User: I have a helical minibinder modelled against a phosphatase from Streptomyces, or possibly one domain of it. These are the two chains.

Target: MSDTVEPGPAARSQLSPERMDEVRDVLHRLLTAPAPADLPLHQLLVDARRALTDVLTERDALVAANAEAAEELAAWVGAL

Starting binder: SEEEKTEKLVKKIIKKAEKVIKIQEEVIEKAPNPEKPNVKELNLITNLALKKISIALALHKKGVKIDAEGDLELANKVEKALKEELKIVEKEN

Predicted starting complex, target first:
């Protein structure tokens, strides 16, 4: 058994690992988007609103349940 | 009337964004440990949400259709998170 058994954000997360990867990609694209935005960004805005909502919902759940898990999510967001 | 509804929502979004910025500044100012990851994360999320909203408002000025109801909802959710963090920071002081 090579994996940790500590319950972390994945144990309490409402987001699948695949969705977490998508959220990170979308937020990175938003972070690097030019300002003011060009017109081809409509789909990015749809995706970014959903991603930000997902992160905020996840943050609320983790803060309520476990400060250590919330801190791990914060490090993940901070690595954008 | 649809244009009128959108303009009302846009005005609400702008007012909410201004409030979000003020609460964000208050959280940063009052945090006893501003290096705390939860404070830094919330600040980054807030800045990304404001950037997303700013881009949407710029598109609206160019006549591109936007989801104003969704953006107001996003701003409200960010405001709620900031107010909750402000309460935590104020109790720590």
């Amino acid at each position: 058994m090579s994996d940790t058994v500590e319950p972390g954000p994945a144990a309490r997360s409402q987001l699948s690992p695949e969705r977490m990867d998508e959220v990170r990609d979308v937020l990175h694209r938003l972070l690097t988007a030019p300002a003011p935005a060009d017109l081809p960004l409509h789909q990015l805005l749809v995706d970014a609103r959903r991603a930000l909502t997902d992160v905020l919902t996840e943050r609320d759940a983790l803060v309520a349940a476990n400060a250590e898990a919330a801190e791990e999510l914060a490090a993940w967001v901070g690595a954008l | 009337s649809e244009e009128e509804k959108t303009e009302k929502l846009v005005k609400k979004i702008i007012k909410k964004a201004e409030k979000v910025i003020k609460i964000q500044e208050e959280v940063i100012e009052k945090a006893p440990n501003p290096e705390k990851p939860n404070v830094k994360e919330l600040n980054l999320i807030t800045n990304l949400a404001l950037k997303k909203i700013s881009i949407a408002l710029a598109l609206h000025k160019k006549g591109v259709k936007i989801d104003a109801e969704g953006d107001l909802e996003l701003a409200n959710k960010v405001e709620k998170a900031l107010k909750e963090e402000l309460k935590i920071v104020e109790k720590e002081n």

How does the starting design sit?

Advisor: Mostly on its second helix. Binder L42, L44, I45, L48, I55 and L59 lie against the target's helices and a nearby loop, with L48 among target L27, L30 and L31. The K51 side chain hydrogen-bonds to the backbone of target L30, L31 and A33. Binder E41 and E85 form salt bridges with target R59, and D67 forms one with target R49. On the third helix, L74 packs on target L52 and K77 on T53, while E84 sits near target D60, a like charge. All of this, including every outcome we discuss, is computed from modelled structures; nothing has been measured.

User: Trial 1 is L44V, in helix 2, where L44 packs on target V77. Is it predicted to enhance binding?

Advisor: No, predicted binding is about unaltered, so the starting design stays the best design so far. V44 still packs on target V77. Probably one greasy side chain is simply doing another's job.

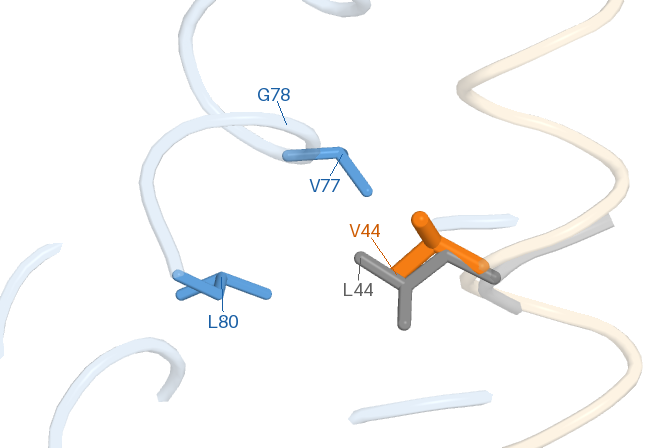
L44V, with the old side chain in gray, the new one in orange and target V77, G78 and L80 in blue. In every panel, a dashed line is a polar contact in that particular model; the text follows the consensus of the predictions, so the two can differ.

User: Next is K52L. K52, also in helix 2, lies against target L30, L45 and R49. Tighter, looser or the same?

Advisor: Tighter, by prediction, and K52L is carried forward. L52 packs on target L30, A48 and R49, and binder D71 now forms a salt bridge with R49, alongside D67. A likely reason is that the swap removes a positive charge beside the target's own positive R49 and puts a greasy side chain on a largely greasy patch.

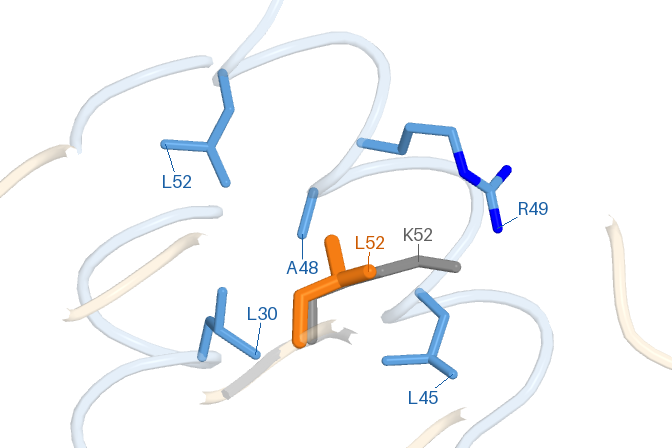
K52L beside target L30, L45, A48, R49 and L52.

User: On that design, take L48N. L48 packs on target L27, L30, L31 and L52. Harmful or helpful?

Advisor: Harmful, the model expects, so L48 stays. N48 keeps contact with target L27, L31 and L52 but loses L30. Asparagine's polar amide is probably a poor match for a pocket lined with leucines.

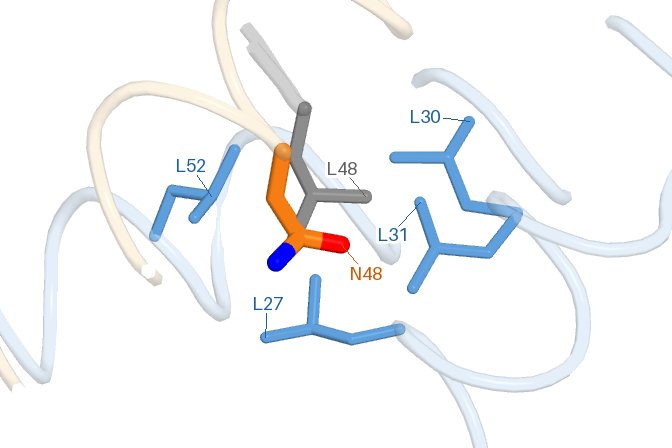
L48N among target L27, L30, L31 and L52.

User: I'm deciding whether to order K62L. K62 is near the end of helix 2 and only grazes target A37. Better or worse than the best design so far?

Advisor: Much worse, on the predictions, and it is dropped. The model can't settle on a dependable placement for this variant, so there are no new contacts to read. K62's light touch on A37 doesn't explain so large a drop.

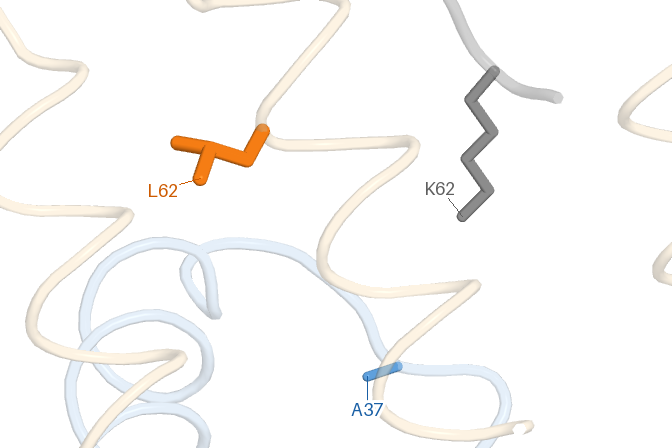
K62L near target A37, with the variant laid onto the earlier design's pose.

User: Say we engineer in I55F. I55 is in helix 2 and touches only target L45. Gain, loss or no real change?

Advisor: A large predicted gain, and I55F joins the best design so far. F55 reaches target L30, A33, A35, P36, L41 and L45, a run of greasy residues from both helix and loop. The larger aromatic side chain probably covers far more of that surface than isoleucine could.

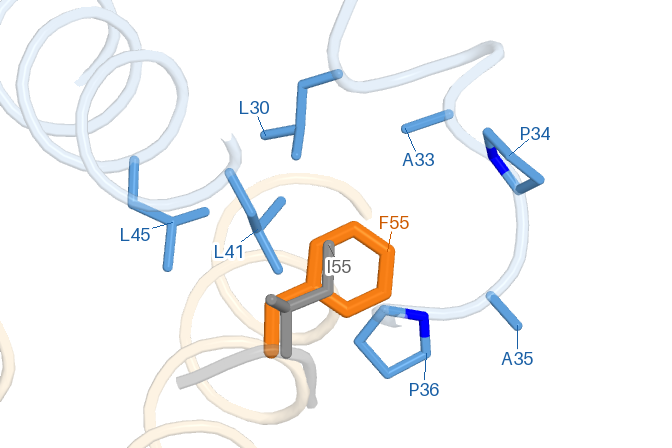
I55F with target L30, A33, P34, A35, P36, L41 and L45.

User: Now I21K, in helix 1, where I21 has no steady contact with the target. Does it enhance predicted binding?

Advisor: No, binding is expected to stay about the same, and the best design is unchanged. K21 doesn't touch the target either. Binder K77 picks up a salt bridge with target D60 and packs on L56 in this model, but that brings no clear benefit. Position 21 probably matters little because it lies away from the interface.

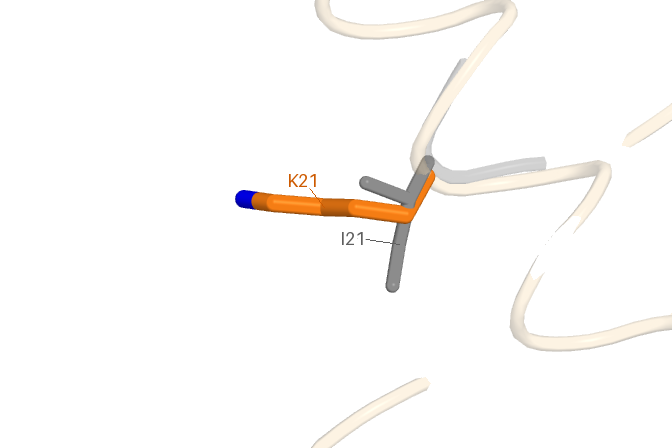
I21K, with no target residue close enough to be drawn.

User: What's the verdict on L42Y? L42 packs on target R59 from helix 2.

Advisor: Looser, and by a wide margin in the predictions, so L42 stays. Y42 has no steady contact with the target, and the salt bridges from binder E41 and E85 to target R59 disappear. The bulkier, more polar tyrosine probably doesn't fit beside that charged cluster.

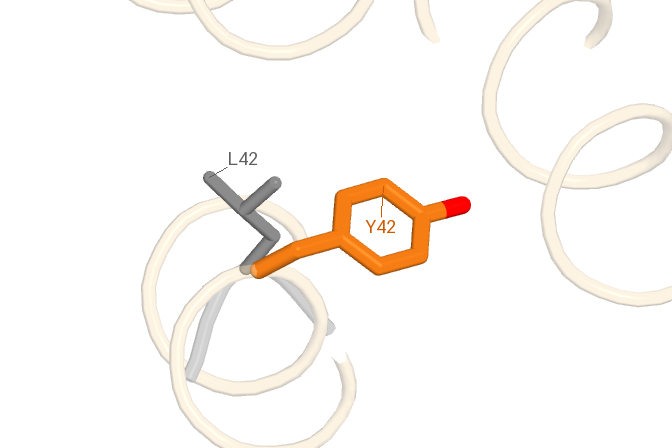
L42Y, with the old binder laid onto the new pose and no target residue close enough to be drawn.

User: Trial 8 combines four: L44E + L52V + K62R + L74R. L44 packs on target V77 and L80, L52 on A48 and R49, and L74, in helix 3, on R49 and L52. K62 just brushes P36 and A37. Helpful or harmful?

Advisor: Harmful, and severely so by prediction; none of the four is kept. The variant has no reliable modelled pose, so its contacts can't be compared. L44E and L74R both put charge where leucine met greasy target residues, which may be part of the trouble, but the trial can't separate the four swaps.

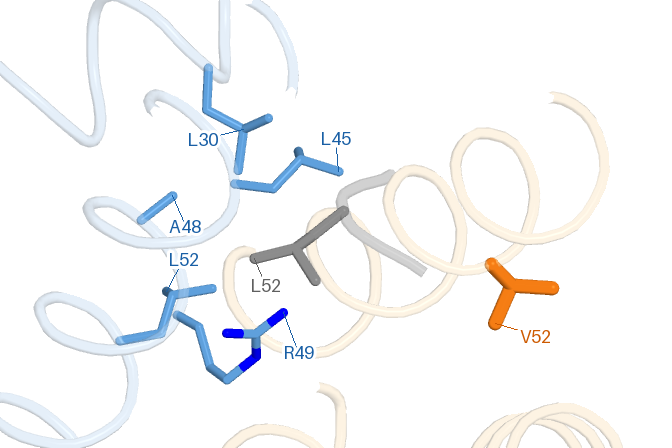
L52V, from the four-swap variant laid onto the earlier design's pose, with target L30, L45, A48, R49 and L52.

User: Another set of four: K36S + N38D + L44V + E90K. K36 and E90 have no steady target contact, N38 skims target A70 and A74, and L44 packs on V77 and L80. Should I expect better or worse binding than the best design so far?

Advisor: Better, according to the model, and all four are carried forward. V44 keeps both of its target contacts, D38 still skims A74, and S36 and K90 stay clear of the target. Binder E85 even loses its salt bridge with target R59. The contacts don't explain the improvement, and no single swap can be credited.

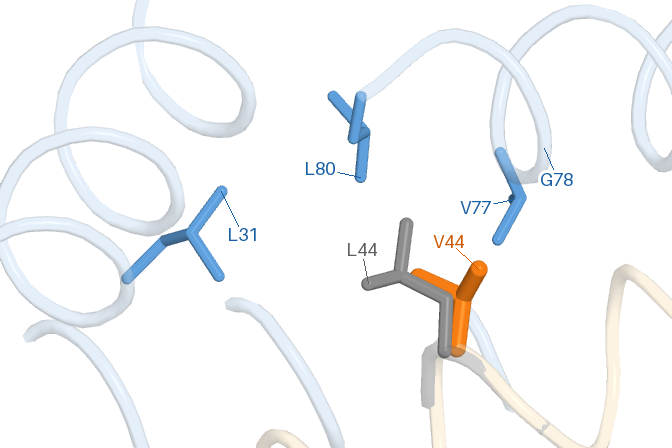
L44V, from the four-swap variant, near target L31, V77, G78 and L80.

User: With valine now at 44, what about V44R? V44 packs on target V77 and L80. Gain, loss or no real change?

Advisor: A large predicted loss, so V44 stays. R44 has no steady contact with the target, and binder E41 loses its salt bridge with target R59. E85 regains one there, but that evidently doesn't compensate. The likely problem is a charged side chain where the target offers greasy ones.

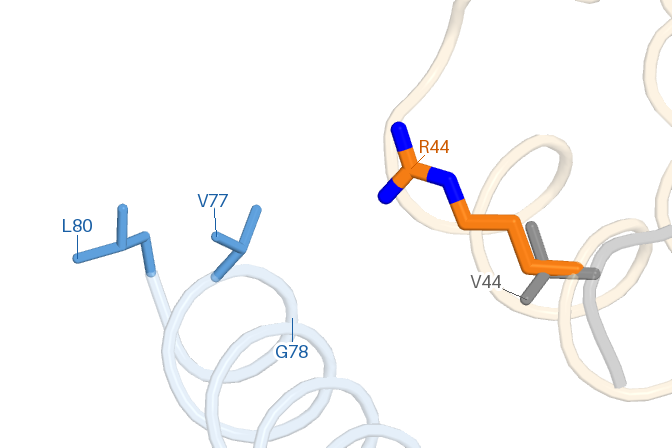
V44R near target V77, G78 and L80.

User: Then P37F, at the start of helix 2, where P37 barely reaches target A74. Would that enhance binding?

Advisor: No, the prediction is weaker binding, and P37 is retained. F37 does pack on target A74, and E85 regains its salt bridge with R59, but binder I45 loses its contact with target V77. The bulky ring may gain a local contact at the expense of a neighbouring one.

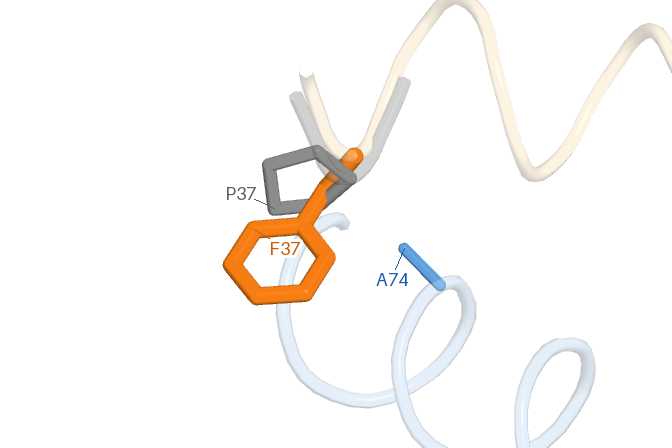
P37F beside target A74.

User: Trial 12 joins E41K + L42I + L74V + E85Q. E41 packs on target R59, A74 and V77 and forms a salt bridge with R59. L42 also packs on R59, E85 is close to it, and L74 packs on R49 and L52. Tighter, looser or the same?

Advisor: Much looser, the model says, and the whole set is dropped. K41 has no steady target contact, while Q85 hydrogen-bonds to target R59. I42 and V74 keep the contacts of the leucines they replace. Losing the acid at 41, opposite a positive arginine, is a plausible contributor, though the swaps weren't tested apart.

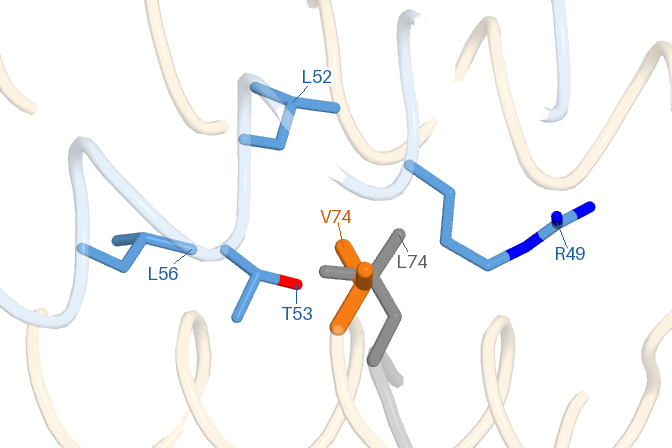
L74V, from the four-swap variant, with target R49, L52, T53 and L56.

User: Back to 48 with L48I. L48 still packs on target L27, L30, L31 and L52. Harmful or helpful?

Advisor: Neither; it is predicted to be roughly neutral, so the best design so far keeps L48. I48 holds target L27, L31 and L52 but not L30, as N48 did. Because isoleucine stays greasy, it probably suits the pocket where asparagine didn't.

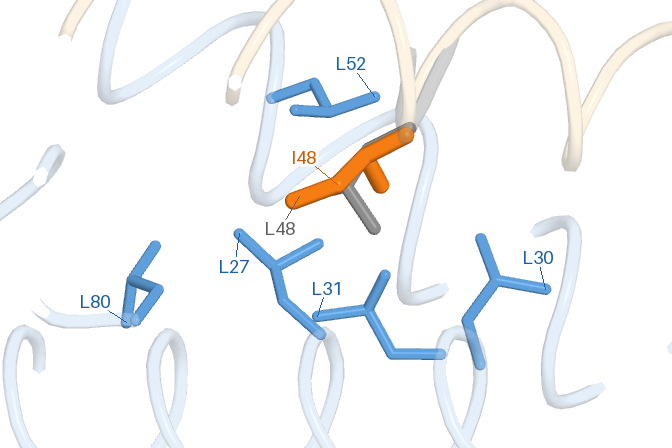
L48I among target L27, L30, L31, L52 and L80.

User: Would you order D38K + F55H + A58S + L74F? D38 grazes target A74, F55 packs on L30, A33, P36, L41 and L45, A58 on P36, and L74 on R49 and L52.

Advisor: Not on these predictions: binding comes out far worse, and the set is discarded. H55 keeps only target L45, and S58 loses P36. F74 holds both of L74's contacts, and K38 still grazes A74. The smaller, more polar histidine probably covers the greasy patch poorly, but the other swaps may share the blame.

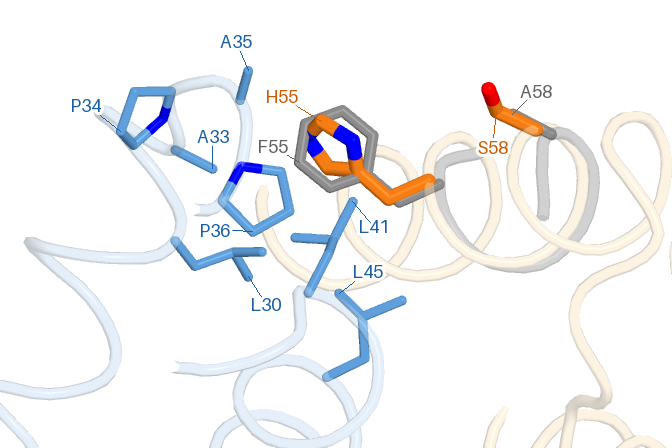
F55H and A58S, from the four-swap variant, with target L30, A33, P34, A35, P36, L41 and L45.

User: Next, A49P, in the middle of helix 2. A49 only brushes target L52. Gain, loss or no real change?

Advisor: A heavy loss, by prediction, so A49 stays. P49 packs on target L52, but binder L42 loses R59 and I45 loses both V55 and V77. Proline tends to disrupt a helix from within, which probably disturbs the neighbours that do the binding.

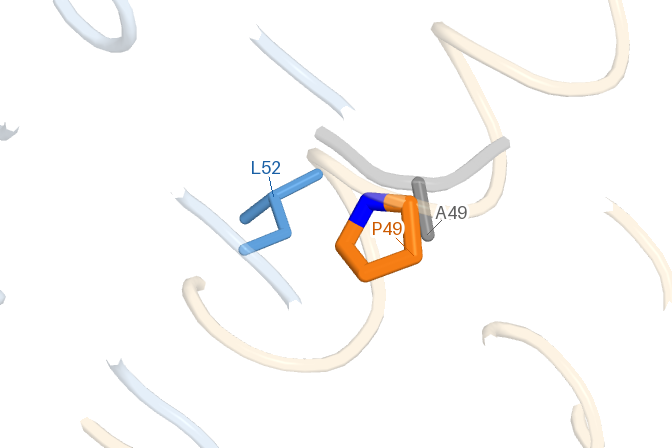
A49P beside target L52.

User: And L74Y, in helix 3, where L74 packs on target R49 and L52. Does it enhance binding?

Advisor: No, it is expected to reduce binding greatly, and L74 stays. The variant has no trustworthy modelled pose, so the contacts can't give the cause. Tyrosine's added bulk and polar hydroxyl may suit this spot badly.

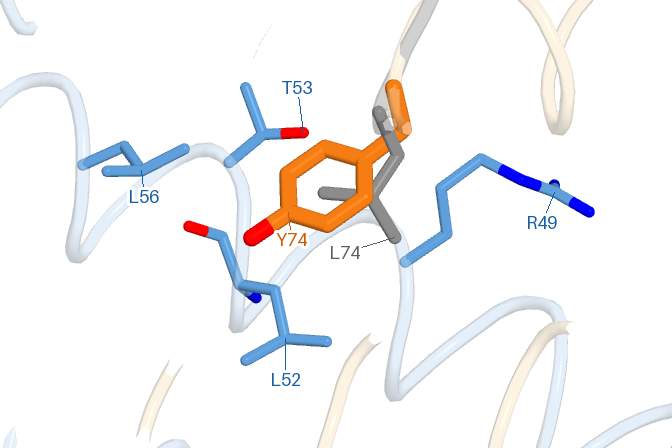
L74Y near target R49, L52, T53 and L56.

User: So which design comes out on top?

Advisor: The one reached with K36S + N38D + L44V + E90K, which also carries K52L and I55F. It is predicted to bind far better than the start, with a confident modelled interface.

Final binder: SEEEKTEKLVKKIIKKAEKVIKIQEEVIEKAPNPESPDVKELNVITNLALKLISFALALHKKGVKIDAEGDLELANKVEKALKEELKIVKKEN

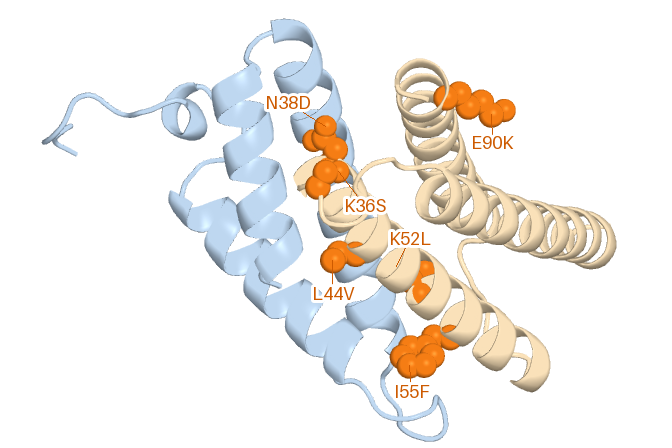
The whole final complex, with the target in pale blue, the binder in pale orange and the side chains that differ from the start as orange spheres.

User: What does this target want from a binder?

Advisor: The predictions favor a greasy face along helix 2, framed by acids. Position 55 wants a large aromatic: phenylalanine far outdid isoleucine against the target's L30, A33, P36, L41 and L45. Position 52 favors leucine over lysine beside target R49. Position 48 takes leucine or isoleucine but not asparagine, and 44 takes leucine or valine but not arginine.

Keep leucine at 42 and 74, since tyrosine is predicted to hurt badly at both; the other changes there came only in combinations, so they remain unresolved. Acids suit the target's arginines: E41 faces R59, while D67 and D71 face R49. The case for E41 is tentative, because its loss was tested only alongside other swaps.

Avoid proline at 49 within the helix, and phenylalanine in place of P37. Keep K62 too: in the final model its side chain hydrogen-bonds to the backbone of target P36, and leucine there fared far worse. Position 21, away from the target, looks tolerant of change.